# A nanobody against FliW, variant by variant

## The starting design

The target is the flagellar assembly factor FliW from Bacillaceae, and the binder is a 126-residue nanobody.

Target sequence: MKIDTARFGEIDVHEERLMTFANGIPGLEHFKTYFLLPADDKDESPFYFLQSTEERGLCFFLADPFSFYPNYEVNLDNGTLDQLELKDPEHSLVLSILTVQGSLQDATMNLKAPLIFNTVARIGRQMVLKQEYGIKEPLLKQVAAQEGE

Starting design: QVQLQESGGGLVAAGGSLRLSCAASGNVRTINIVGWYRQAPGKERELVASISRYGSTNYADSVKGRFTISRDNAKNTVYLAMASLKPEDTAVYYCAAKVLEFTSSGTLRIGPYNYWGQGTQVTVSS

The predicted pose of the binder on its target:
Amino acid sequence: MKIDTARFGEIDVHEERLMTFANGIPGLEHFKTYFLLPADDKDESPFYFLQSTEERGLCFFLADPFSFYPNYEVNLDNGTLDQLELKDPEHSLVLSILTVQGSLQDATMNLKAPLIFNTVARIGRQMVLKQEYGIKEPLLKQVAAQEGE
Amino acid sequence: QVQLQESGGGLVAAGGSLRLSCAASGNVRTINIVGWYRQAPGKERELVASISRYGSTNYADSVKGRFTISRDNAKNTVYLAMASLKPEDTAVYYCAAKVLEFTSSGTLRIGPYNYWGQGTQVTVSS
Repeated sequence: MKIDTARFGEIDVHEERLMTFANGIPGLEHFKTYFLLPADDKDESPFYFLQSTEERGLCFFLADPFSFYPNYEVNLDNGTLDQLELKDPEHSLVLSILTVQGSLQDATMNLKAPLIFNTVARIGRQMVLKQEYGIKEPLLKQVAAQEGE
Repeated sequence: QVQLQESGGGLVAAGGSLRLSCAASGNVRTINIVGWYRQAPGKERELVASISRYGSTNYADSVKGRFTISRDNAKNTVYLAMASLKPEDTAVYYCAAKVLEFTSSGTLRIGPYNYWGQGTQVTVSS
């Protein structure tokens, strides 16, 4: 299937990359169907795009939070696990929404409200965690600061 | 479940080079970090190098500049290229992995190094 996007132009979408958010994303509940793109076609990058199939201008820039915050934990309640049909961690994908103002050095991650996917059932949900995480945690918090003196 | 298999060990002269391989099978998509450990006779096991699923690397000070960790995602294999080998590098080398897991309480997180290969012997002769 082909979709028009503001960021990528016209792209060809395979069904295995389509994700359904049954209740949408909070604040954007009308939009239920998204296309998940790894930023690198060999899946060698922690970055992804989540493009609406319904609104050409709606695209999220995402990152794998475990790659930047190794001690990150996602406490899922039984209702969320049931709605996502998640039983096997191999089927799960957790991605945080990035806010980028200029460059990745200034980017922040929403660790409080990750997107959680079942990649086999092709469903996703944004979840606000009860854990004490922030919505604007730095993406690149340590290496540049130490080297920058 | 994840299984790890090392290969590429052997006997090499000091100053020589060797490349170890760690092939992963099973639930390989859960693997988040692969580490190479080594254990010399009479010593504690030590982390030598690690690589994340997206290529971020770390090295012990004792091997920086001599060892290079890399990965080939198509083969689900992690490599340890060892150059300028010294007799003190003689050890059994193990690959180990941290995986994404559900805890018994339902938390999704990266676990500790709970998955290990059988080990491969590296012997550096003087």

Numbering is sequential along each chain, not an antibody scheme. Structures and outcomes are computed rather than measured, with each effect drawn from a comparison of modelled interfaces.

The binder's CDR1 rests against target P89 and E90. In CDR2, Y54 lies along target E44 to P46 and hydrogen-bonds to Y48 and D64. CDR3 runs beside target E73 to N75 and sets hydrophobic side chains against F66, L81 and P89. This design is the current lead until a variant displaces it.

## CDR3 and the contact with E90

Problem: How does N27I+L108P+I110L compare with the current lead?

Solution: It probably underperforms by a wide margin. Originally, N27 touches target E90, I110 meets F66, and L108 forms a backbone hydrogen bond with V74. The variant cannot be placed reliably. Proline lacks an amide hydrogen and may disrupt that backbone pairing, but no mutation is tested alone.

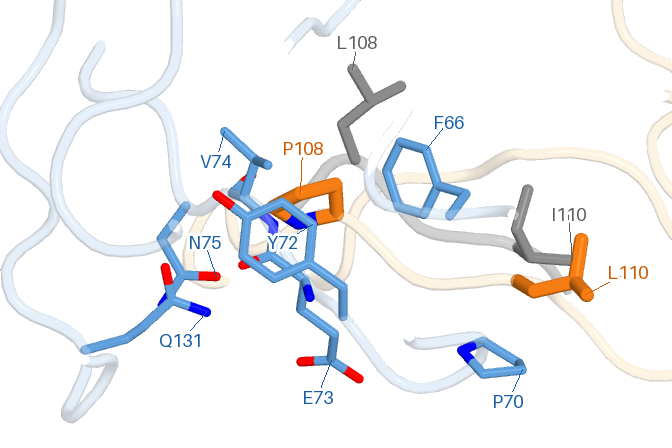
L108P and I110L laid onto the earlier pose near target F66 and V74, with old side chains gray, new ones orange and target residues blue. In every panel, a dashed line is a polar contact in that particular model; the text counts only contacts that most of the models share.

Problem: Is N27Y+L100W+T107L expected to bind worse?

Solution: Yes, far worse. In the lead, L100 contacts target F66 and T107 hydrogen-bonds to N75. Tryptophan may crowd the first site, leucine lacks the hydroxyl for the second, and tyrosine adds bulk beside E90. Without a dependable pose, these remain guesses.

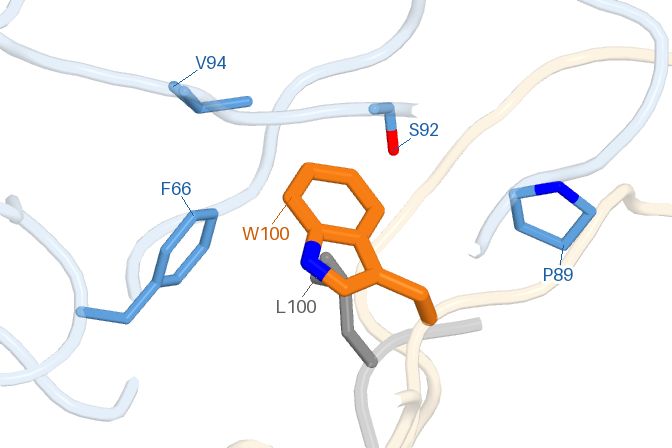
L100W with target F66, P89, S92 and V94.

Problem: Is F102L+L108G predicted to be the better binder?

Solution: No, it is predicted to be much worse, and its placement is again uncertain. The original F102 lies against target L81 and P89. Leucine keeps that position hydrophobic, while glycine at 108 might loosen the backbone that pairs with V74.

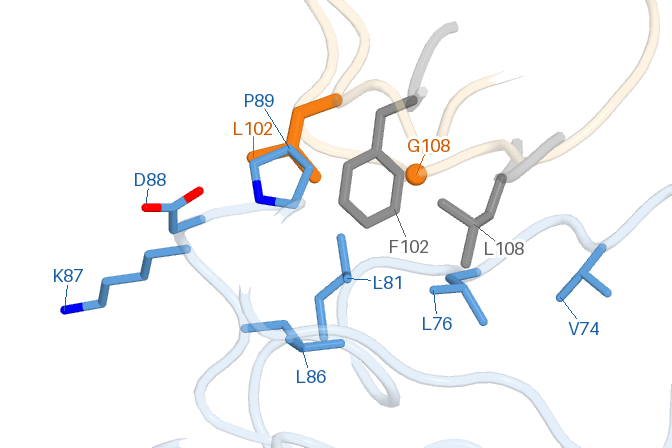
F102L and L108G with target V74, L81 and P89.

## Around D64

Problem: Is the predicted effect of I33T+R53K on affinity enhancing, neutral or detrimental?

Solution: Enhancing, and this becomes the current lead. In CDR2, R53 only grazes target D64, whereas K53 forms a salt bridge with it. Binder V28 also gains a backbone hydrogen bond to E90. The new charge pair is a plausible cause, although position 33, which stays clear of the target, could act indirectly.

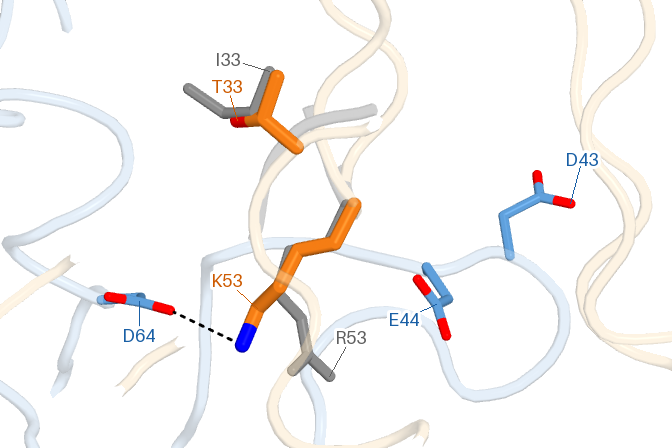
R53K and I33T with target D43, E44 and D64.

Problem: Does Y54R+R109V improve modelled binding over the current lead?

Solution: No, it declines sharply. R54 gives up tyrosine's hydrogen bond to target D64 and lies against P46, S67 and F68, so a positive charge alone seems not to suit this acidic region. V109 contacts E73, which R109 only brushed. Backbone bonds from binder V28 and R29 to E90 disappear, as does T107's bond to N75.

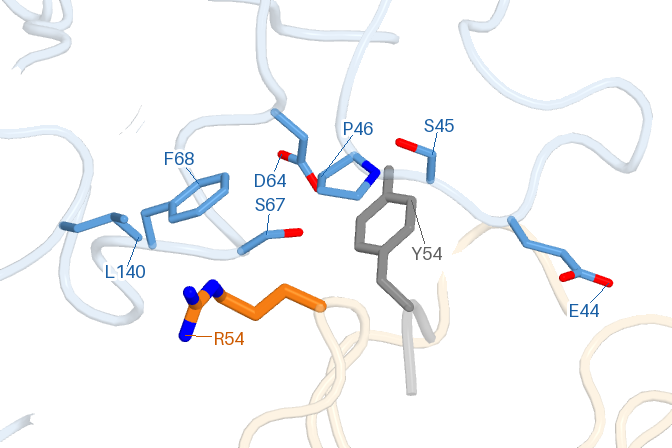
Y54R with target P46, D64, S67 and F68.

Problem: Would Y54F+T107L be expected to bind less well than the current lead?

Solution: Yes, weaker binding is predicted. Both mutations remove a hydroxyl. F54 keeps most of the ring contacts but loses the hydrogen bond to target D64, and L107 touches N75 without bonding to it. K53's salt bridge also goes. Nonpolar contact apparently fails to replace these polar interactions.

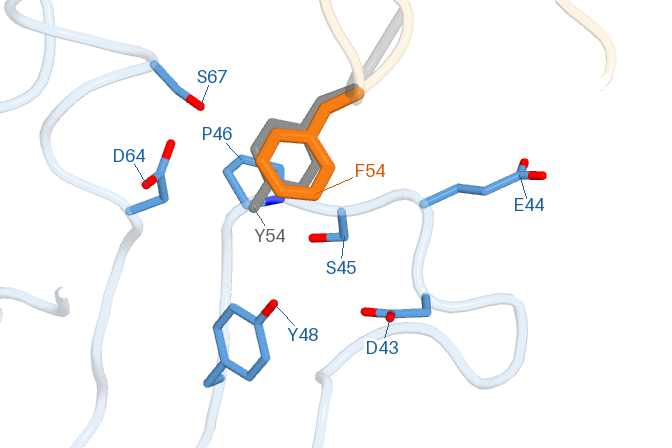
Y54F with target E44, S45, P46 and D64.

Problem: How does N32R+Y54E+L108M compare with the current lead?

Solution: It probably underperforms. Unlike N32, R32 forms a salt bridge with target D64, and M108 keeps the V74 backbone bond while reaching V94. However, E54 hydrogen-bonds to S67 and brings a negative charge close to D64, which likely causes repulsion. K53's salt bridge and CDR1's backbone bonds to E90 are lost.

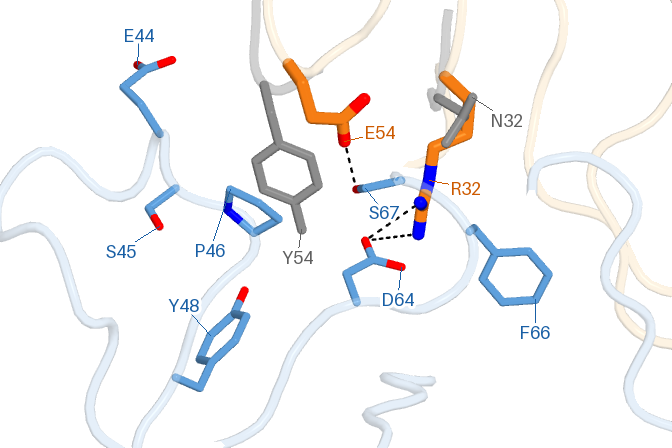
Y54E and N32R with target D64, F66 and S67.

## The E73 to N75 edge and the P89 region

Problem: Is G26I+S105Y+T107A expected to bind worse?

Solution: Yes, worse. Y105 adds a hydrogen bond to target E73, but A107 loses threonine's bond to N75. I26, like glycine, only skims E90, while binder residues 27 to 29 lose contacts there. Those losses seem to outweigh the gains, which include L108 reaching target L76 and P89.

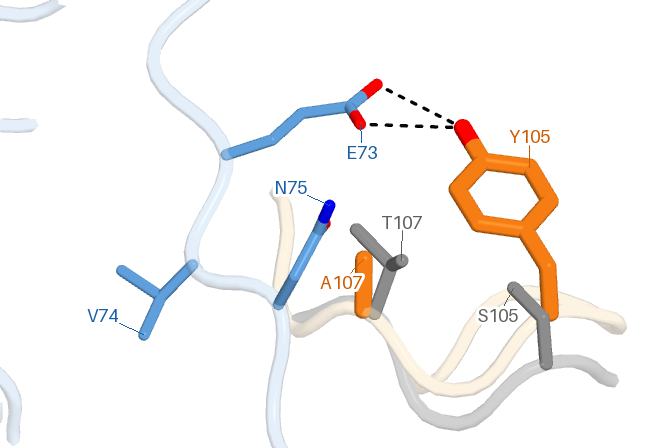
T107A and S105Y with target E73, V74 and N75.

Problem: Is Y54P+F102N predicted to be the better binder?

Solution: No, it is predicted to be far worse, and it docks differently. P54 leaves the D64 site for target L93, and polar N102 makes no lasting contact where phenylalanine met L81 and P89. Removing both aromatic rings plausibly unseats the binder.

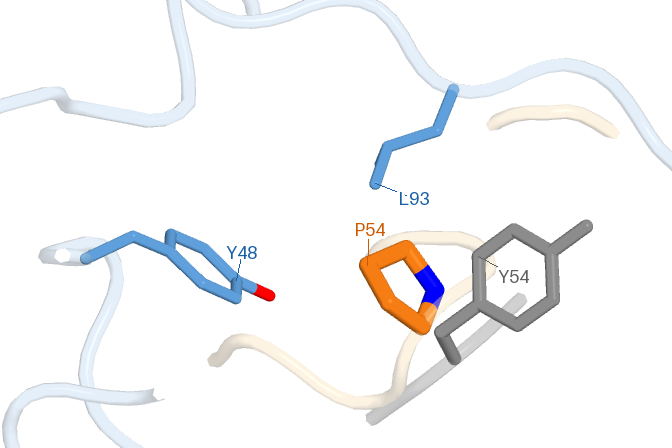
Y54P with target Y48 and L93, the old binder laid onto the new pose.

Problem: Is the predicted effect of N27K+R29G enhancing, neutral or detrimental?

Solution: Enhancing, so this becomes the current lead. N27 touched target E90, whereas K27 forms a salt bridge with D88. G29 gives up arginine's salt bridge to E90 but keeps the backbone hydrogen bond. Y54 regains its bond to Y48, while V28 loses its bond to E90. The acidic patch may be better served by a positive charge at 27 than at 29.

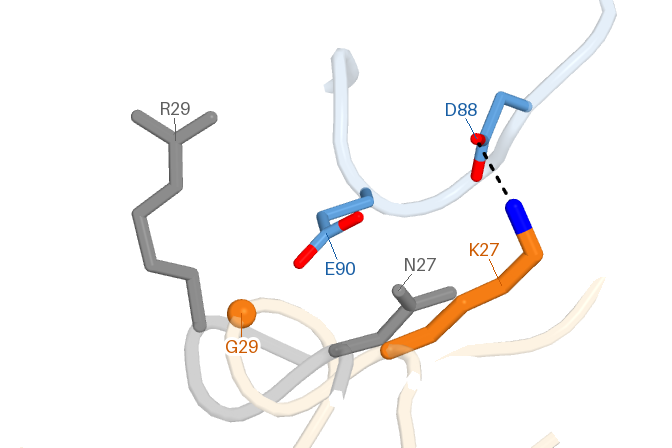
N27K and R29G with target D88 and E90.

## The P46 loop and the CDR3 contacts

Problem: Does V28I+Y54V+G55L improve modelled binding?

Solution: No, it falls steeply. V54 contacts target P46, S67 and F68 but cannot make tyrosine's hydrogen bonds to Y48 and D64, a likely cost. I28 and L55 add bulk with little or no contact, and G29 loses its bond to E90.

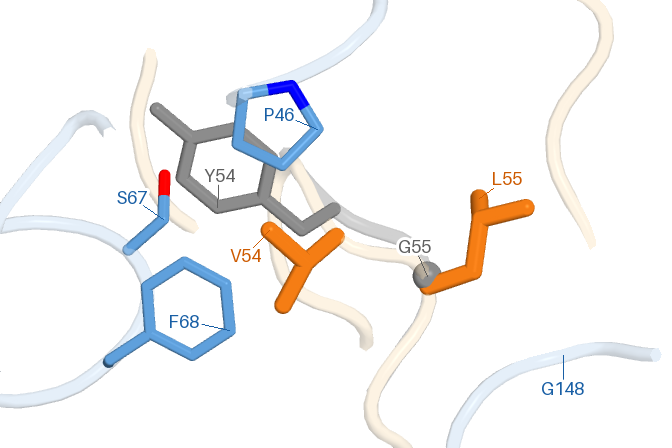
Y54V and G55L with target P46, S67 and F68, the old binder laid onto the new pose.

Problem: Would S105F+T107Y be expected to bind the target less well?

Solution: Yes, it is predicted to bind more weakly. F105, like serine, hardly reaches the target. Y107 rests against target E73 and N75 but lacks threonine's hydrogen bond to N75. Its hydroxyl presumably sits too far from the backbone to serve.

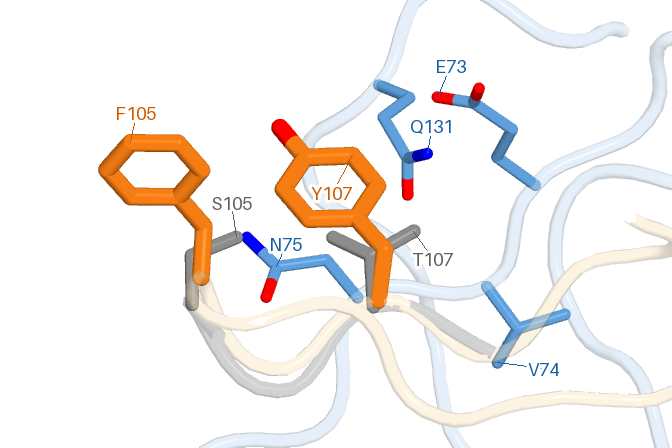
T107Y and S105F with target E73, V74 and N75.

Problem: How does L100G+R109S compare with the current lead?

Solution: It probably underperforms severely, and the binding pose changes. Glycine removes the side chain that covered target F66, while S109 trades arginine's contact with E73 for a hydrogen bond to N75. The lost hydrophobic contact may matter, though the two effects cannot be separated.

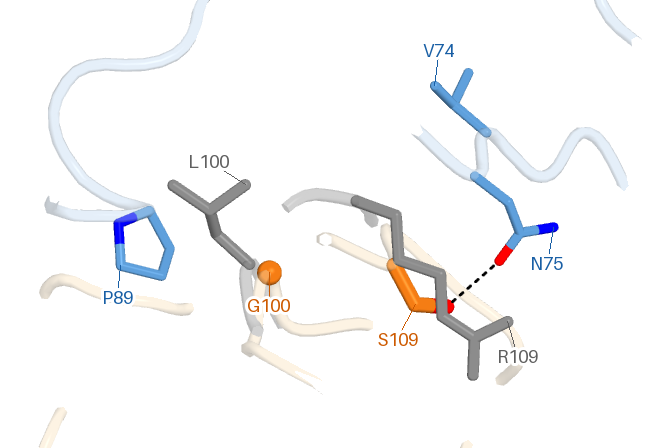
R109S and L100G with target V74, N75 and P89, the old binder laid onto the new pose.

Problem: Is K27I+Y54I expected to bind worse?

Solution: Yes, far worse. The binder adopts another pose, in which neither isoleucine engages the target. K27's salt bridge to D88 and Y54's bonds to Y48 and D64 all vanish, suggesting that hydrocarbon side chains serve these polar sites poorly.

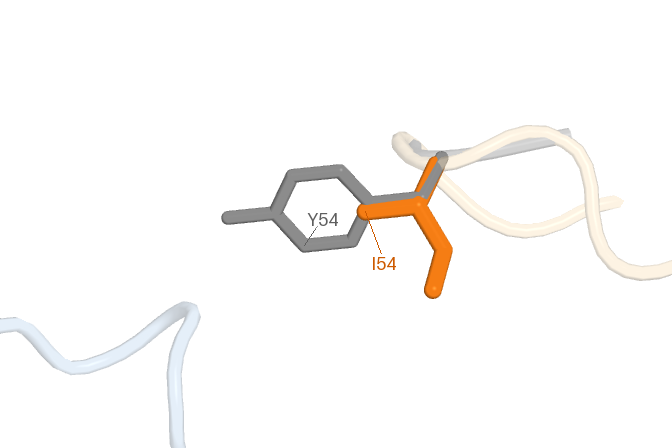
Y54I, with the old binder laid onto the new pose and no target residue close enough to draw.

Problem: Is F102L+I110L+Y113F predicted to be the better binder?

Solution: Yes, it is predicted to be better and becomes the current lead. L102 keeps phenylalanine's contacts with target L81 and P89 and adds K87. Position 110 shifts from F66 to P70, and position 113 stays off the target. Binder L108 now reaches L76 and S92, suggesting a snugger CDR3. F102L and I110L each appeared earlier in a poor variant that also replaced L108, which casts suspicion on those L108 mutations.

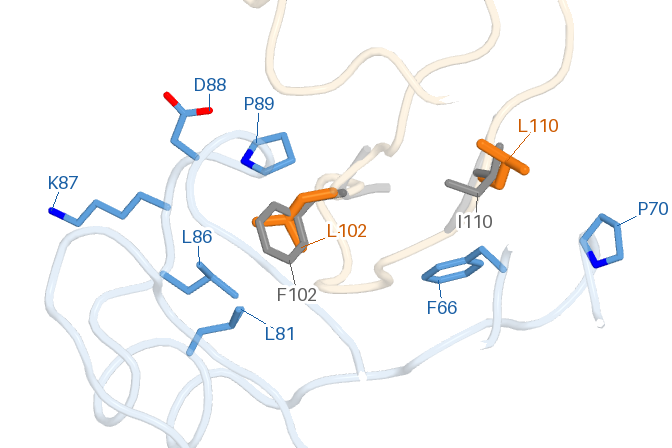
F102L and I110L with target F66, P70, L81, K87 and P89.

## The resulting complex

The best design carries N27K+R29G+I33T+R53K+F102L+I110L+Y113F. Its interface is modelled with confidence, and it is predicted to bind far better than the start.

Final design: QVQLQESGGGLVAAGGSLRLSCAASGKVGTINTVGWYRQAPGKERELVASISKYGSTNYADSVKGRFTISRDNAKNTVYLAMASLKPEDTAVYYCAAKVLELTSSGTLRLGPFNYWGQGTQVTVSS

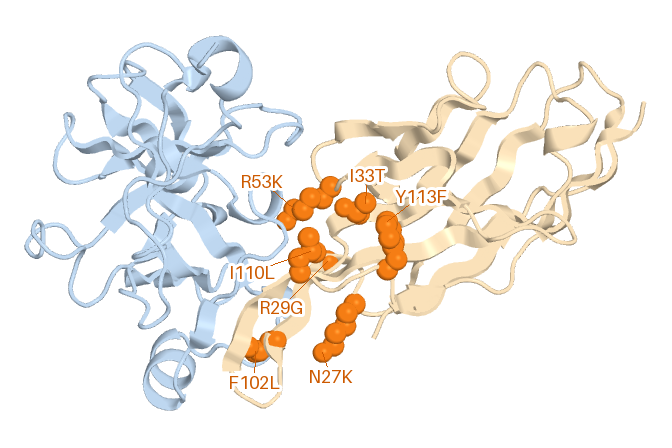
The whole final complex, with the target pale blue, the binder pale orange and side chains that differ from the start as orange spheres.

## What FliW wants from a binder

Every variant combines mutations, so these preferences are inferences. In CDR2, the predictions favor tyrosine at 54, with its ring against target S45 and P46 and hydrogen bonds to Y48 and D64. Every variant replacing it fares worse. K53 arrives with an improvement, but its salt bridge is not among the final contacts.

In CDR1, they favor lysine at 27 facing target D88, backbone hydrogen bonds from 28 and 29 to E90, and T30 against P89 and E90.

In CDR3, they favor backbone pairing of G106 and L108 with target L76 and V74, threonine at 107 bonding to N75, and R109 beside E73. Leucines at 100, 102, 108 and 110 suit the surfaces around F66, L81, L76 and P70, respectively.

The predictions argue against a negative charge beside D64, proline or glycine at 108, loss of hydrophobic side chains at 100 or 102, and trading the hydrogen bonds at 54 and 107 for nonpolar contact.